The binder covers a largely hydrophobic surface on an MGMT family protein from the TACK group of archaea. This surface takes in the target's N-terminal strand, the faces of neighboring helices and the C-terminal loop. The binder is a nanobody, and residues are numbered sequentially along each chain, not by an antibody scheme.

Target: MPLLVYQIKEGKIRRAKIEDYIEIVSAILQLIPEGRVSSYGSIAKALNVNPKLIGKIMKLNKHPIVYPCHRIIKSDGKIGGYSGPGGQKFKKMLLEFEGVKILKNDRVDLESFIDINDLCR

Starting nanobody: QVQLVESGGGLVQPGGSLRLSCAASGIDFSRSIMGWYRQAPGKQRELVARSFPGGIIQYADSVKGRFTISRDNDKSTVYLQMNSLKPEDTAVYYCNIFGYPRGGSGTDSSWGQGTQVTVSS

Structure prediction before any mutation:
Amino acid sequence: MPLLVYQIKEGKIRRAKIEDYIEIVSAILQLIPEGRVSSYGSIAKALNVNPKLIGKIMKLNKHPIVYPCHRIIKSDGKIGGYSGPGGQKFKKMLLEFEGVKILKNDRVDLESFIDINDLCR
Amino acid sequence: QVQLVESGGGLVQPGGSLRLSCAASGIDFSRSIMGWYRQAPGKQRELVARSFPGGIIQYADSVKGRFTISRDNDKSTVYLQMNSLKPEDTAVYYCNIFGYPRGGSGTDSSWGQGTQVTVSS
């Protein structure tokens, strides 16, 4: 089911468009602090969208330090790709600098993980 | 010290209305993800409505068109307006907020104590 947008001034609800998904993913990225990560899968579940859409939005990110897309990893816990300068190698460096533990096979320690879809835990 | 206080529950006839309130303190409210969840006896807690920063909202299919989530940043309060209530809406309703606690680092998830809603003739 697509997300809805509450238009505060009009007091009305409309269907979310791609620009709204870009805005919400950016806001979610701001909620993942230094030393923590989340996954494409958890964000996709929270927004009820295909994980490929989340990946596409991350590739459109023009300000990767301001909107920290390097803190988004694959659902299997592996670091995954990075569309910013320096690729996966740079992403790994940023995560390690921020204090994220990276285990063997480029897997991130689960203690760093925030599940955006299951905030009950 | 994030604190959430739910109110507005009660006993109502089918077709009636209630408005739940959740007042939050100790958290960066405007940047937070907020939600209403409910748990009926013998069932798992389920998402009812979720509000993302920027006015983006999500509803469970069972409440769409009948319930409206809203937030008031000046009062740090999230609301759930429940119209056309049905017996199957009977549950304890819980407020959840995910964001940056004041005076701390990182993000965290906080829950209220719950408020009972009973829809019965």

Nothing here is measured in a lab: all structures are computed, and each effect is judged from the predicted interface. Every candidate is built on the working design, the best so far, and compared with it. Replacements are always in the binder.

## Candidate 1

Arg50Asp changes a CDR2 residue that hydrogen-bonds to the backbone of target Asn117. Due to this replacement, the predicted interaction is severely undermined, and no reliable pose emerges. Aspartate is short and negative, so it probably cannot stand in for a long hydrogen-bond donor.

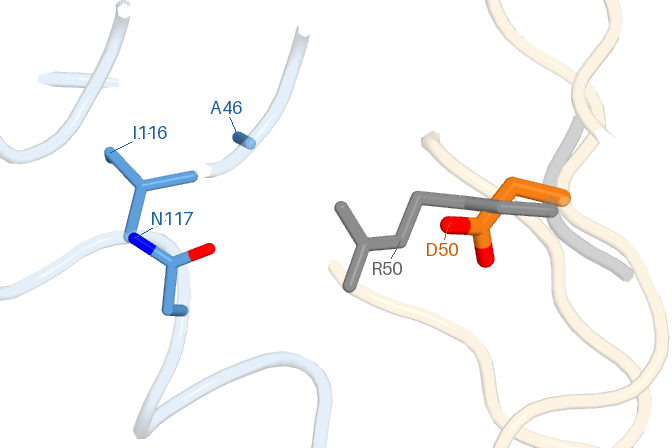
Arg50Asp near target Ala46, Ile116 and Asn117, with the old side chain gray, the new one orange and target residues blue. The close-ups each come from a single predicted structure, whose polar contacts are dashed; the description keeps to bonds found in a majority of the models.

## Candidate 2

Arg50Lys alters the same residue, while Phe52Ile removes a CDR2 ring resting on target Ile24 and Leu47. Scored against the working design, the variant's predicted binding is far worse, and its placement is uncertain. Keeping the positive charge is not enough here, though either arginine's branched tip or the ring could be what is missed.

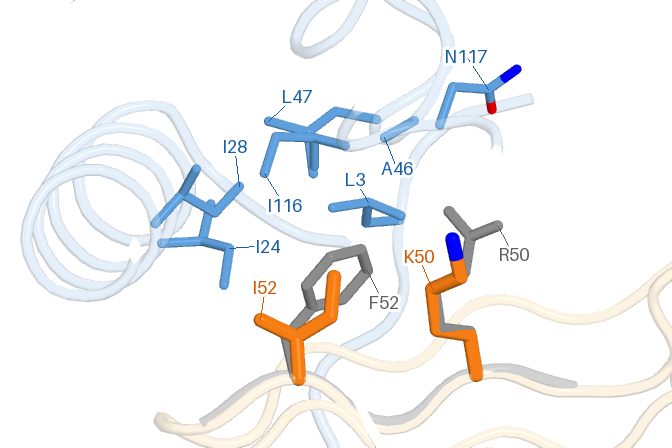
Arg50Lys and Phe52Ile laid onto the earlier design's pose, near target Ile24, Leu47 and Asn117.

## Candidate 3

Ile56Leu reshapes a CDR2 side chain lying against target Leu3, Asp20 and Ile24. The binder bearing it is predicted to perform like the working design, so it is not kept. Leucine trades target Asp20 for Leu47, apparently an even exchange between similar hydrophobic side chains.

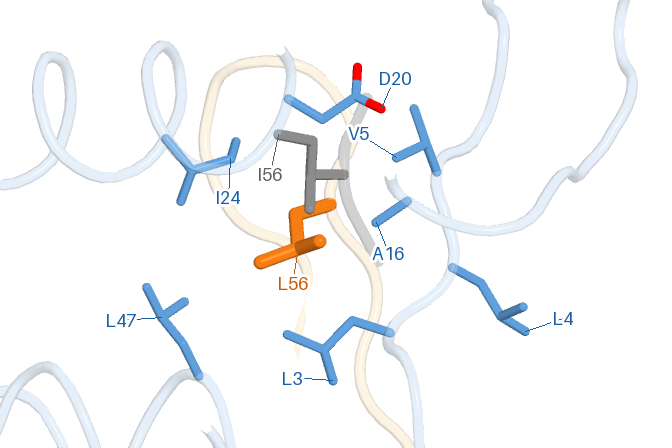
Ile56Leu among target Leu3, Asp20, Ile24 and Leu47.

## Candidate 4

Tyr59Ala trims a CDR2 ring that leans on target Leu4. Grafting it onto the working design improves the predicted grip, and Ala59 is carried forward. Alanine makes no lasting contact, so contacts do not explain the gain. Perhaps the ring hinders the seating of the neighboring strand.

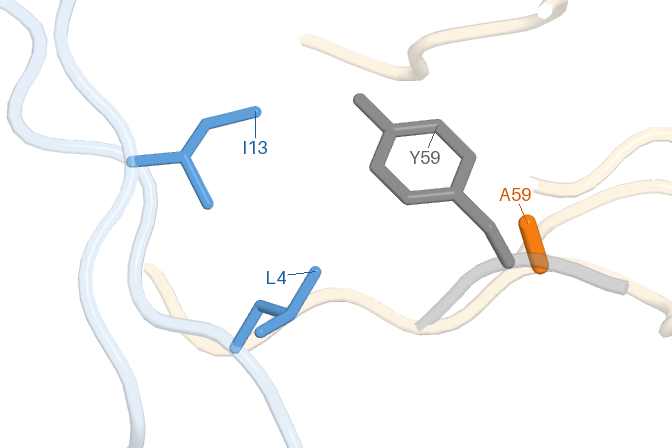
Tyr59Ala beside target Leu4 and Ile13.

## Candidate 5

Gly54Met, Gly55Asn and Ser109Ile come together. In CDR2, Gly54 grazes target Val5 and Glu23, and Gly55 shares a backbone hydrogen bond with target Tyr6. In CDR3, Ser109 bonds to the backbone of target Leu119.

The variant's predicted engagement intensifies, and all three join the working design. Met54 lies against target Glu23, Asn55 keeps the backbone bond while adding contact with target Tyr6 and Ile8, and Ile109 rests on target Leu119, whose backbone now bonds to binder Asn96. Covering more surface plausibly helps, but no single replacement can be credited.

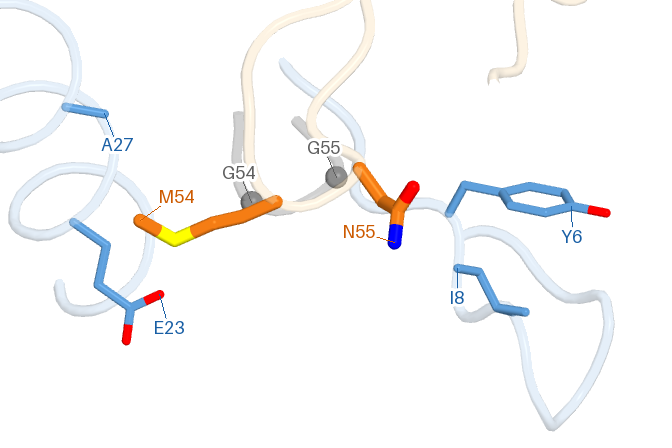
Gly54Met and Gly55Asn near target Tyr6, Ile8 and Glu23.

## Candidate 6

Ile56Leu, at the contact with target Leu3, Asp20 and Ile24, is combined with Gly99Lys and Ser105Val. These two CDR3 residues only brush target Leu31 and Pro33, respectively. Due to the trio, the modelled interaction is badly undermined, leaving no trustworthy pose. Since Leu56 is tolerated alone, suspicion falls on CDR3, where larger side chains may disturb the loop's shape.

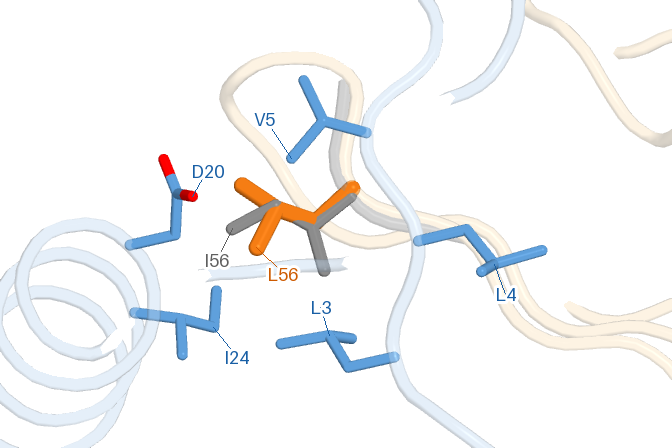
Ile56Leu near target Leu3, Asp20 and Ile24.

## Candidate 7

Ile56Pro puts a rigid ring at that same contact with target Leu3, Asp20 and Ile24. The variant's computed binding is judged equivalent, and the working design stands. Proline touches only target Leu3, but binder Arg50 gains target Ala46 and binder Ile57 gains target Ile13, which may compensate.

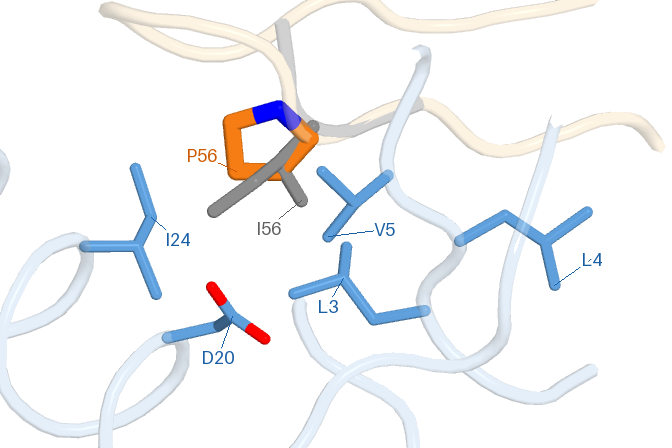
Ile56Pro near target Leu3, Asp20 and Ile24.

## Candidate 8

Ile56Asp is joined by Tyr100Ser and Ile109Trp. Ile56 touches target Leu3, Asp20 and Ile24, and Ile109 touches target Leu119. Tyr100, in CDR3, covers target Gln30 and Leu31 and bonds to the Gln30 backbone.

The binder bearing these is predicted to underperform the working design by a wide margin. Asp56 sits near the like charges of target Asp20 and Glu23, Ser100 has no stable contact, and binder Arg50 loses its bond to target Asn117. Repulsion and lost packing probably outweigh Trp109's new contacts with target Ile116 and Asp118.

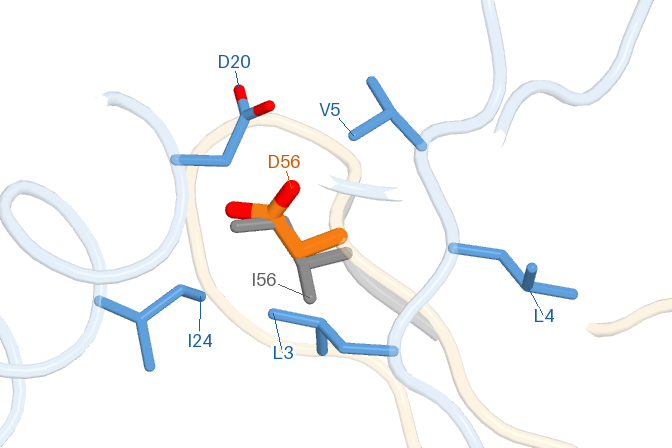
Ile56Asp near target Leu3, Asp20 and Ile24.

## Candidate 9

Phe52Tyr adds a hydroxyl to the ring contacting target Leu3, Ile24 and Leu47. It comes with Ile56Leu, where the old residue meets target Leu3, Asp20 and Ile24. Grafting the pair onto the working design tightens its predicted grip, and both are kept.

Tyr52 retains the ring's partners, Leu56 lets go of target Ile24, and binder Arg50 gains a bond to the backbone of target Ile116. The earlier neutral result for Leu56 hints at tyrosine, but the background differs, so the credit stays with the pair.

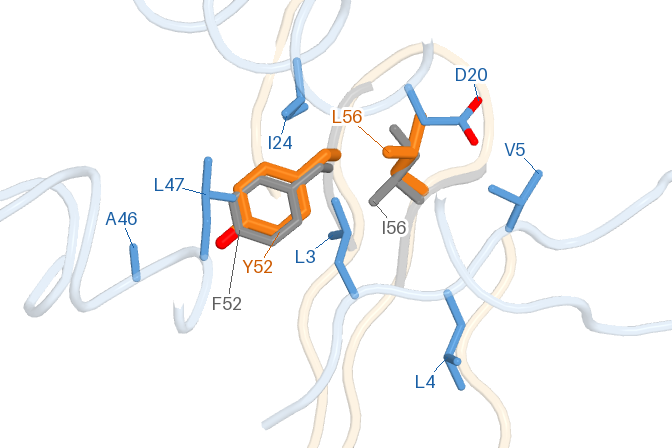
Phe52Tyr and Ile56Leu among target Leu3, Asp20, Ile24 and Leu47.

## Candidate 10

Phe98Trp enlarges a CDR3 ring nestled among target Leu31, Ile114 and Leu119. The variant's predicted engagement fades sharply. Tryptophan reaches target Ile32 and Ile116 but leaves Ile114, while binder Ile33 and Asn96 lose target Leu119 and binder Tyr100 loses target Pro33. The double ring seems too bulky, displacing its neighbors.

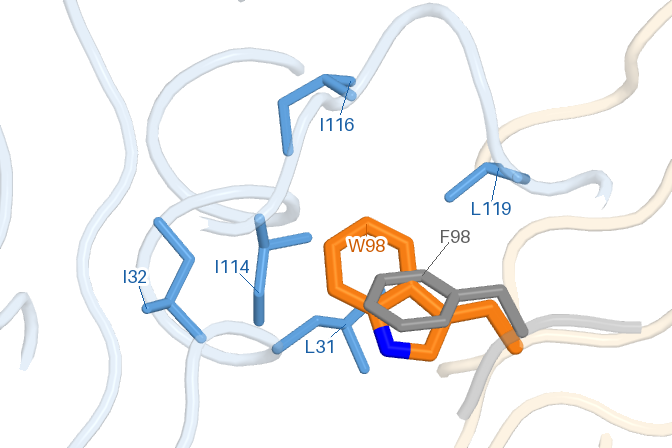
Phe98Trp among target Leu31, Ile32, Ile114, Ile116 and Leu119.

## Candidate 11

Arg50Tyr and Tyr52Leu are paired. Arg50 now bonds to the backbones of target Ile116 and Asn117 and touches Leu119, while Tyr52 spans target Leu3, Ile24 and Leu47. Due to these replacements, the predicted interaction is greatly weakened. Tyr50 bonds to target Ala46 and Asn117 but loses Ile116 and Leu119, and Leu52 reaches only target Ile24. As in candidate 2, either loss could be responsible.

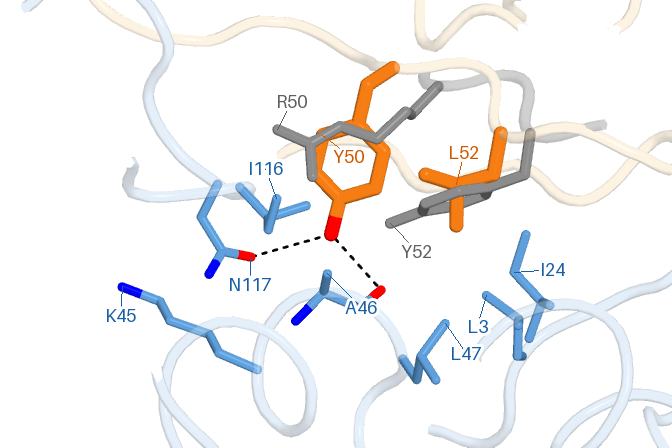
Arg50Tyr and Tyr52Leu near target Ile24, Ala46, Leu47 and Asn117.

## Candidate 12

Tyr52Phe and Ala59Tyr restore starting residues, alongside Tyr100Leu. Tyr52 touches target Leu3, Ile24 and Leu47, Ala59 skims target Met1, and Tyr100 covers target Gln30, Leu31 and Pro33.

Against the working design, predicted binding is judged far worse. Phe52 keeps the same partners and Tyr59 returns to target Leu4, but Leu100 holds only target Leu31, without the bond to Gln30. That loss may add to the cost of reversing earlier gains.

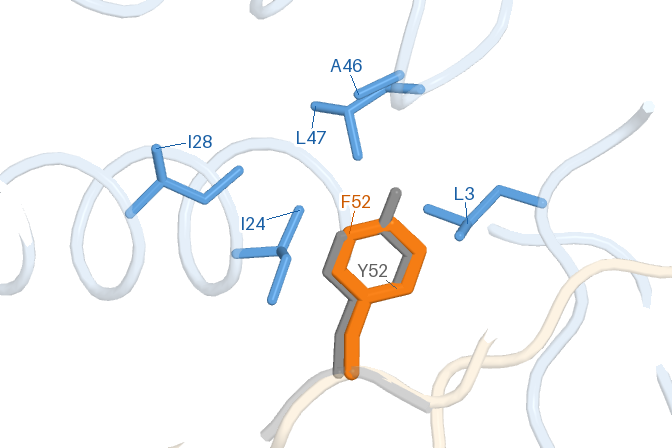
Tyr52Phe near target Leu3, Ile24 and Leu47.

## Candidate 13

Ile57Trp enlarges a CDR2 residue that touches target Leu4 and pairs with its backbone. Ile109Glu puts a charge where isoleucine meets target Leu119 and Arg121. The binder bearing both is predicted to underperform the working design.

Trp57 keeps the pairing and adds target Ile13. Glu109 contacts target Cys120 and bonds to the Arg121 backbone but leaves Leu119, as does binder Asn96. Uncovering that leucine may be the cost, though tryptophan could contribute.

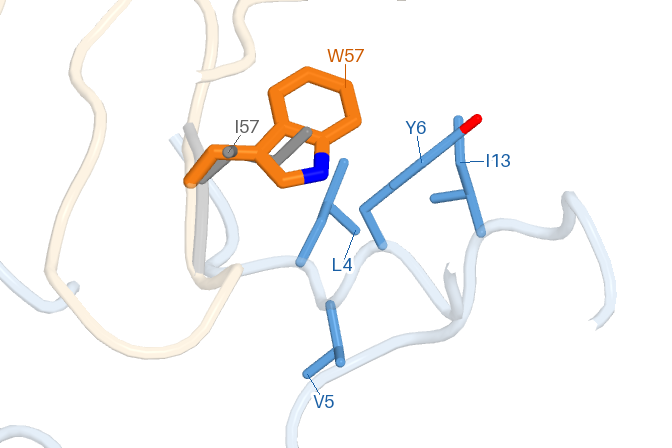
Ile57Trp beside target Leu4 and Ile13.

## Candidate 14

Ala59Leu extends the residue skimming target Met1, and Phe98Tyr modifies the ring among target Leu31, Ile114 and Leu119. Grafting them onto the working design leaves its predicted grip about the same, and neither is kept. Leu59 makes only glancing contacts. Tyr98 retains the packing and bonds to the backbone of target Leu31, while binder Thr107 loses its own bond there, so one donor seems to replace another.

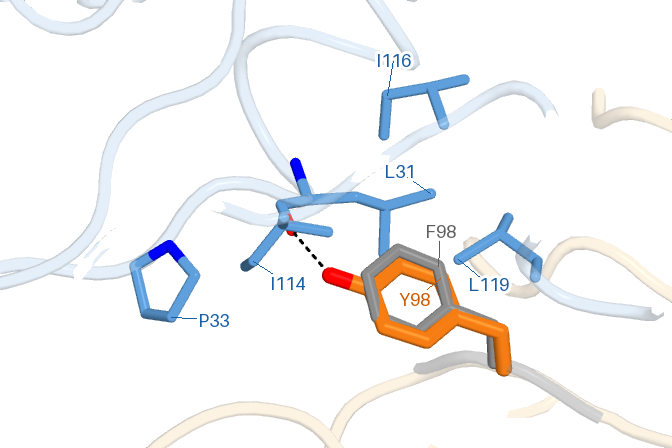
Phe98Tyr among target Leu31, Ile114 and Leu119.

## Candidate 15

Asn55Gly, Leu56Ile and Ala59Tyr all restore starting residues. Asn55 touches target Tyr6 and Ile8, Leu56 touches target Leu3 and Asp20, and Ala59 skims target Met1. The variant's modelled engagement drops steeply.

Gly55 keeps only the backbone bond, while Ile56 regains target Ile24 and Tyr59 regains target Leu4. Binder Leu47 and Gln58 lose interactions with target Met1, and binder Arg50 loses target Ile116. The result fits the earlier preference for Ala59 without separating the three effects.

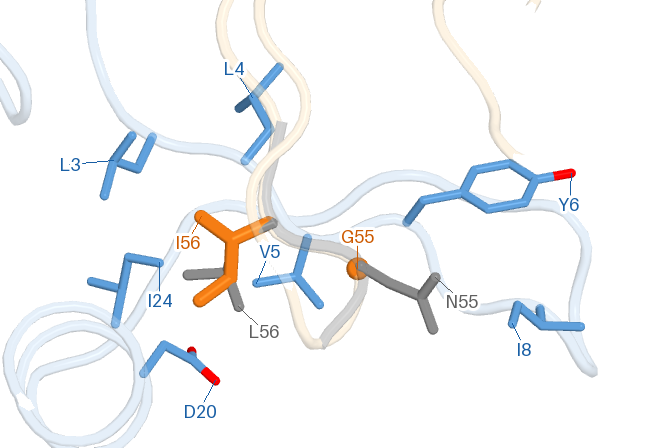
Asn55Gly and Leu56Ile near target Leu3, Tyr6, Ile8, Asp20 and Ile24.

## Candidate 16

Gln58Trp replaces a CDR2 residue that bonds to the backbones of target Met1 and Ala46 and lies against Met1 and Leu3. Due to this replacement, the predicted interaction is heavily undermined. Tryptophan keeps only target Leu3, and binder Arg50 loses its bonds to target Ile116 and Asn117. A slender amide probably bridges this site in a way a bulky ring cannot.

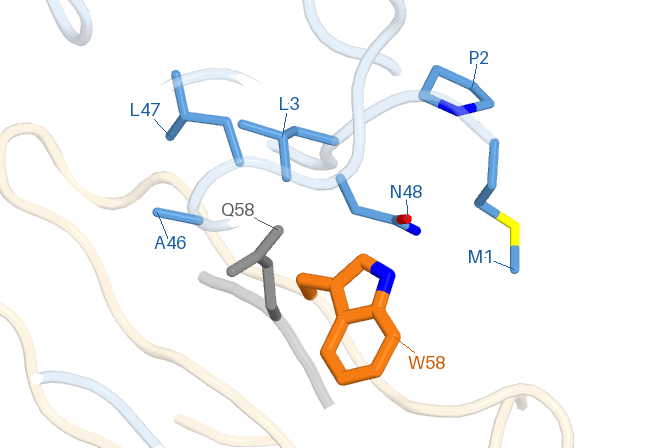
Gln58Trp near target Met1, Leu3 and Ala46.

## Candidate 17

Ile33Leu alters a CDR1 residue touching target Leu31 and Leu119, and Met54Asp changes the one resting on target Glu23. The variant's predicted binding is judged worse than the working design's. Leu33 loses target Leu119, and Asp54 brings a negative charge next to target Glu23. Poorer packing and repulsion are both plausible causes.

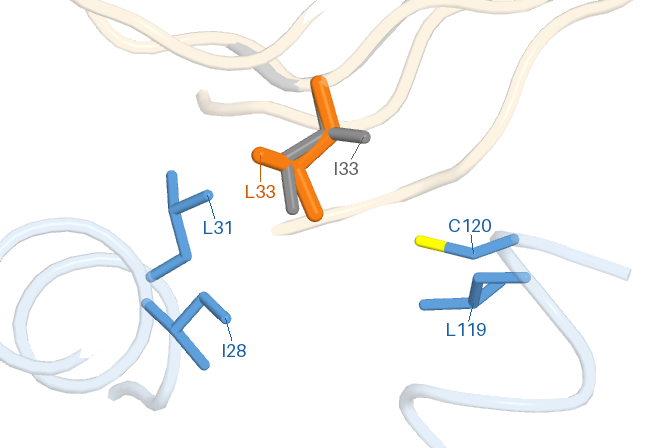
Ile33Leu near target Leu31 and Leu119.

## The design and its target

The best design overall is candidate 9, carrying Phe52Tyr, Gly54Met, Gly55Asn, Ile56Leu, Tyr59Ala and Ser109Ile. Its interface is confidently modelled, and its predicted binding is far better than the starting nanobody's.

Final nanobody: QVQLVESGGGLVQPGGSLRLSCAASGIDFSRSIMGWYRQAPGKQRELVARSYPMNLIQAADSVKGRFTISRDNDKSTVYLQMNSLKPEDTAVYYCNIFGYPRGGSGTDISWGQGTQVTVSS

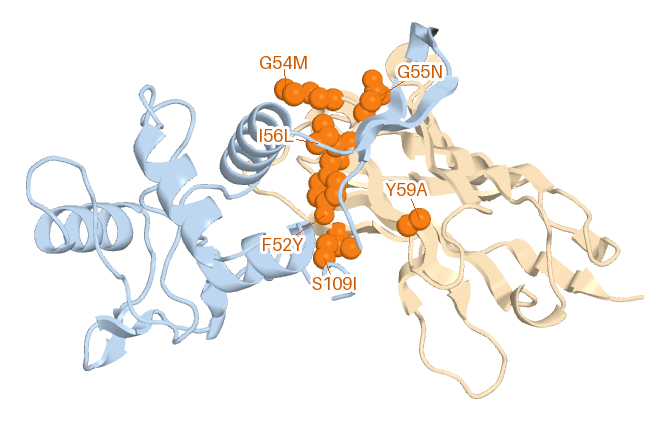
The whole final complex, with the target pale blue, the binder pale orange and side chains that differ from the start as orange spheres.

The predictions favor a CDR2 that pairs with the target's N-terminal strand through the backbones of binder residues 55 and 57. They favor Arg50 and Gln58 as hydrogen-bond donors to the target's backbone, and an aromatic ring at binder position 52 over target Leu3, Ile24 and Leu47. Binder position 56 accepts isoleucine, leucine or proline, and position 59 does better with alanine than tyrosine. Met54, Asn55 and Ile109 are favored as a group.

Around target Leu31 and Leu119, the predictions favor hydrophobic cover from binder Ile33 and Ile109, a single ring at 98 and tyrosine at 100, although only position 98 is varied alone. They disfavor aspartate at binder position 50 and tryptophan at 58 or 98. On the weaker evidence of combined replacements, it also seems best to avoid acidic side chains facing target Asp20 and Glu23, and added bulk at binder positions 99 and 105.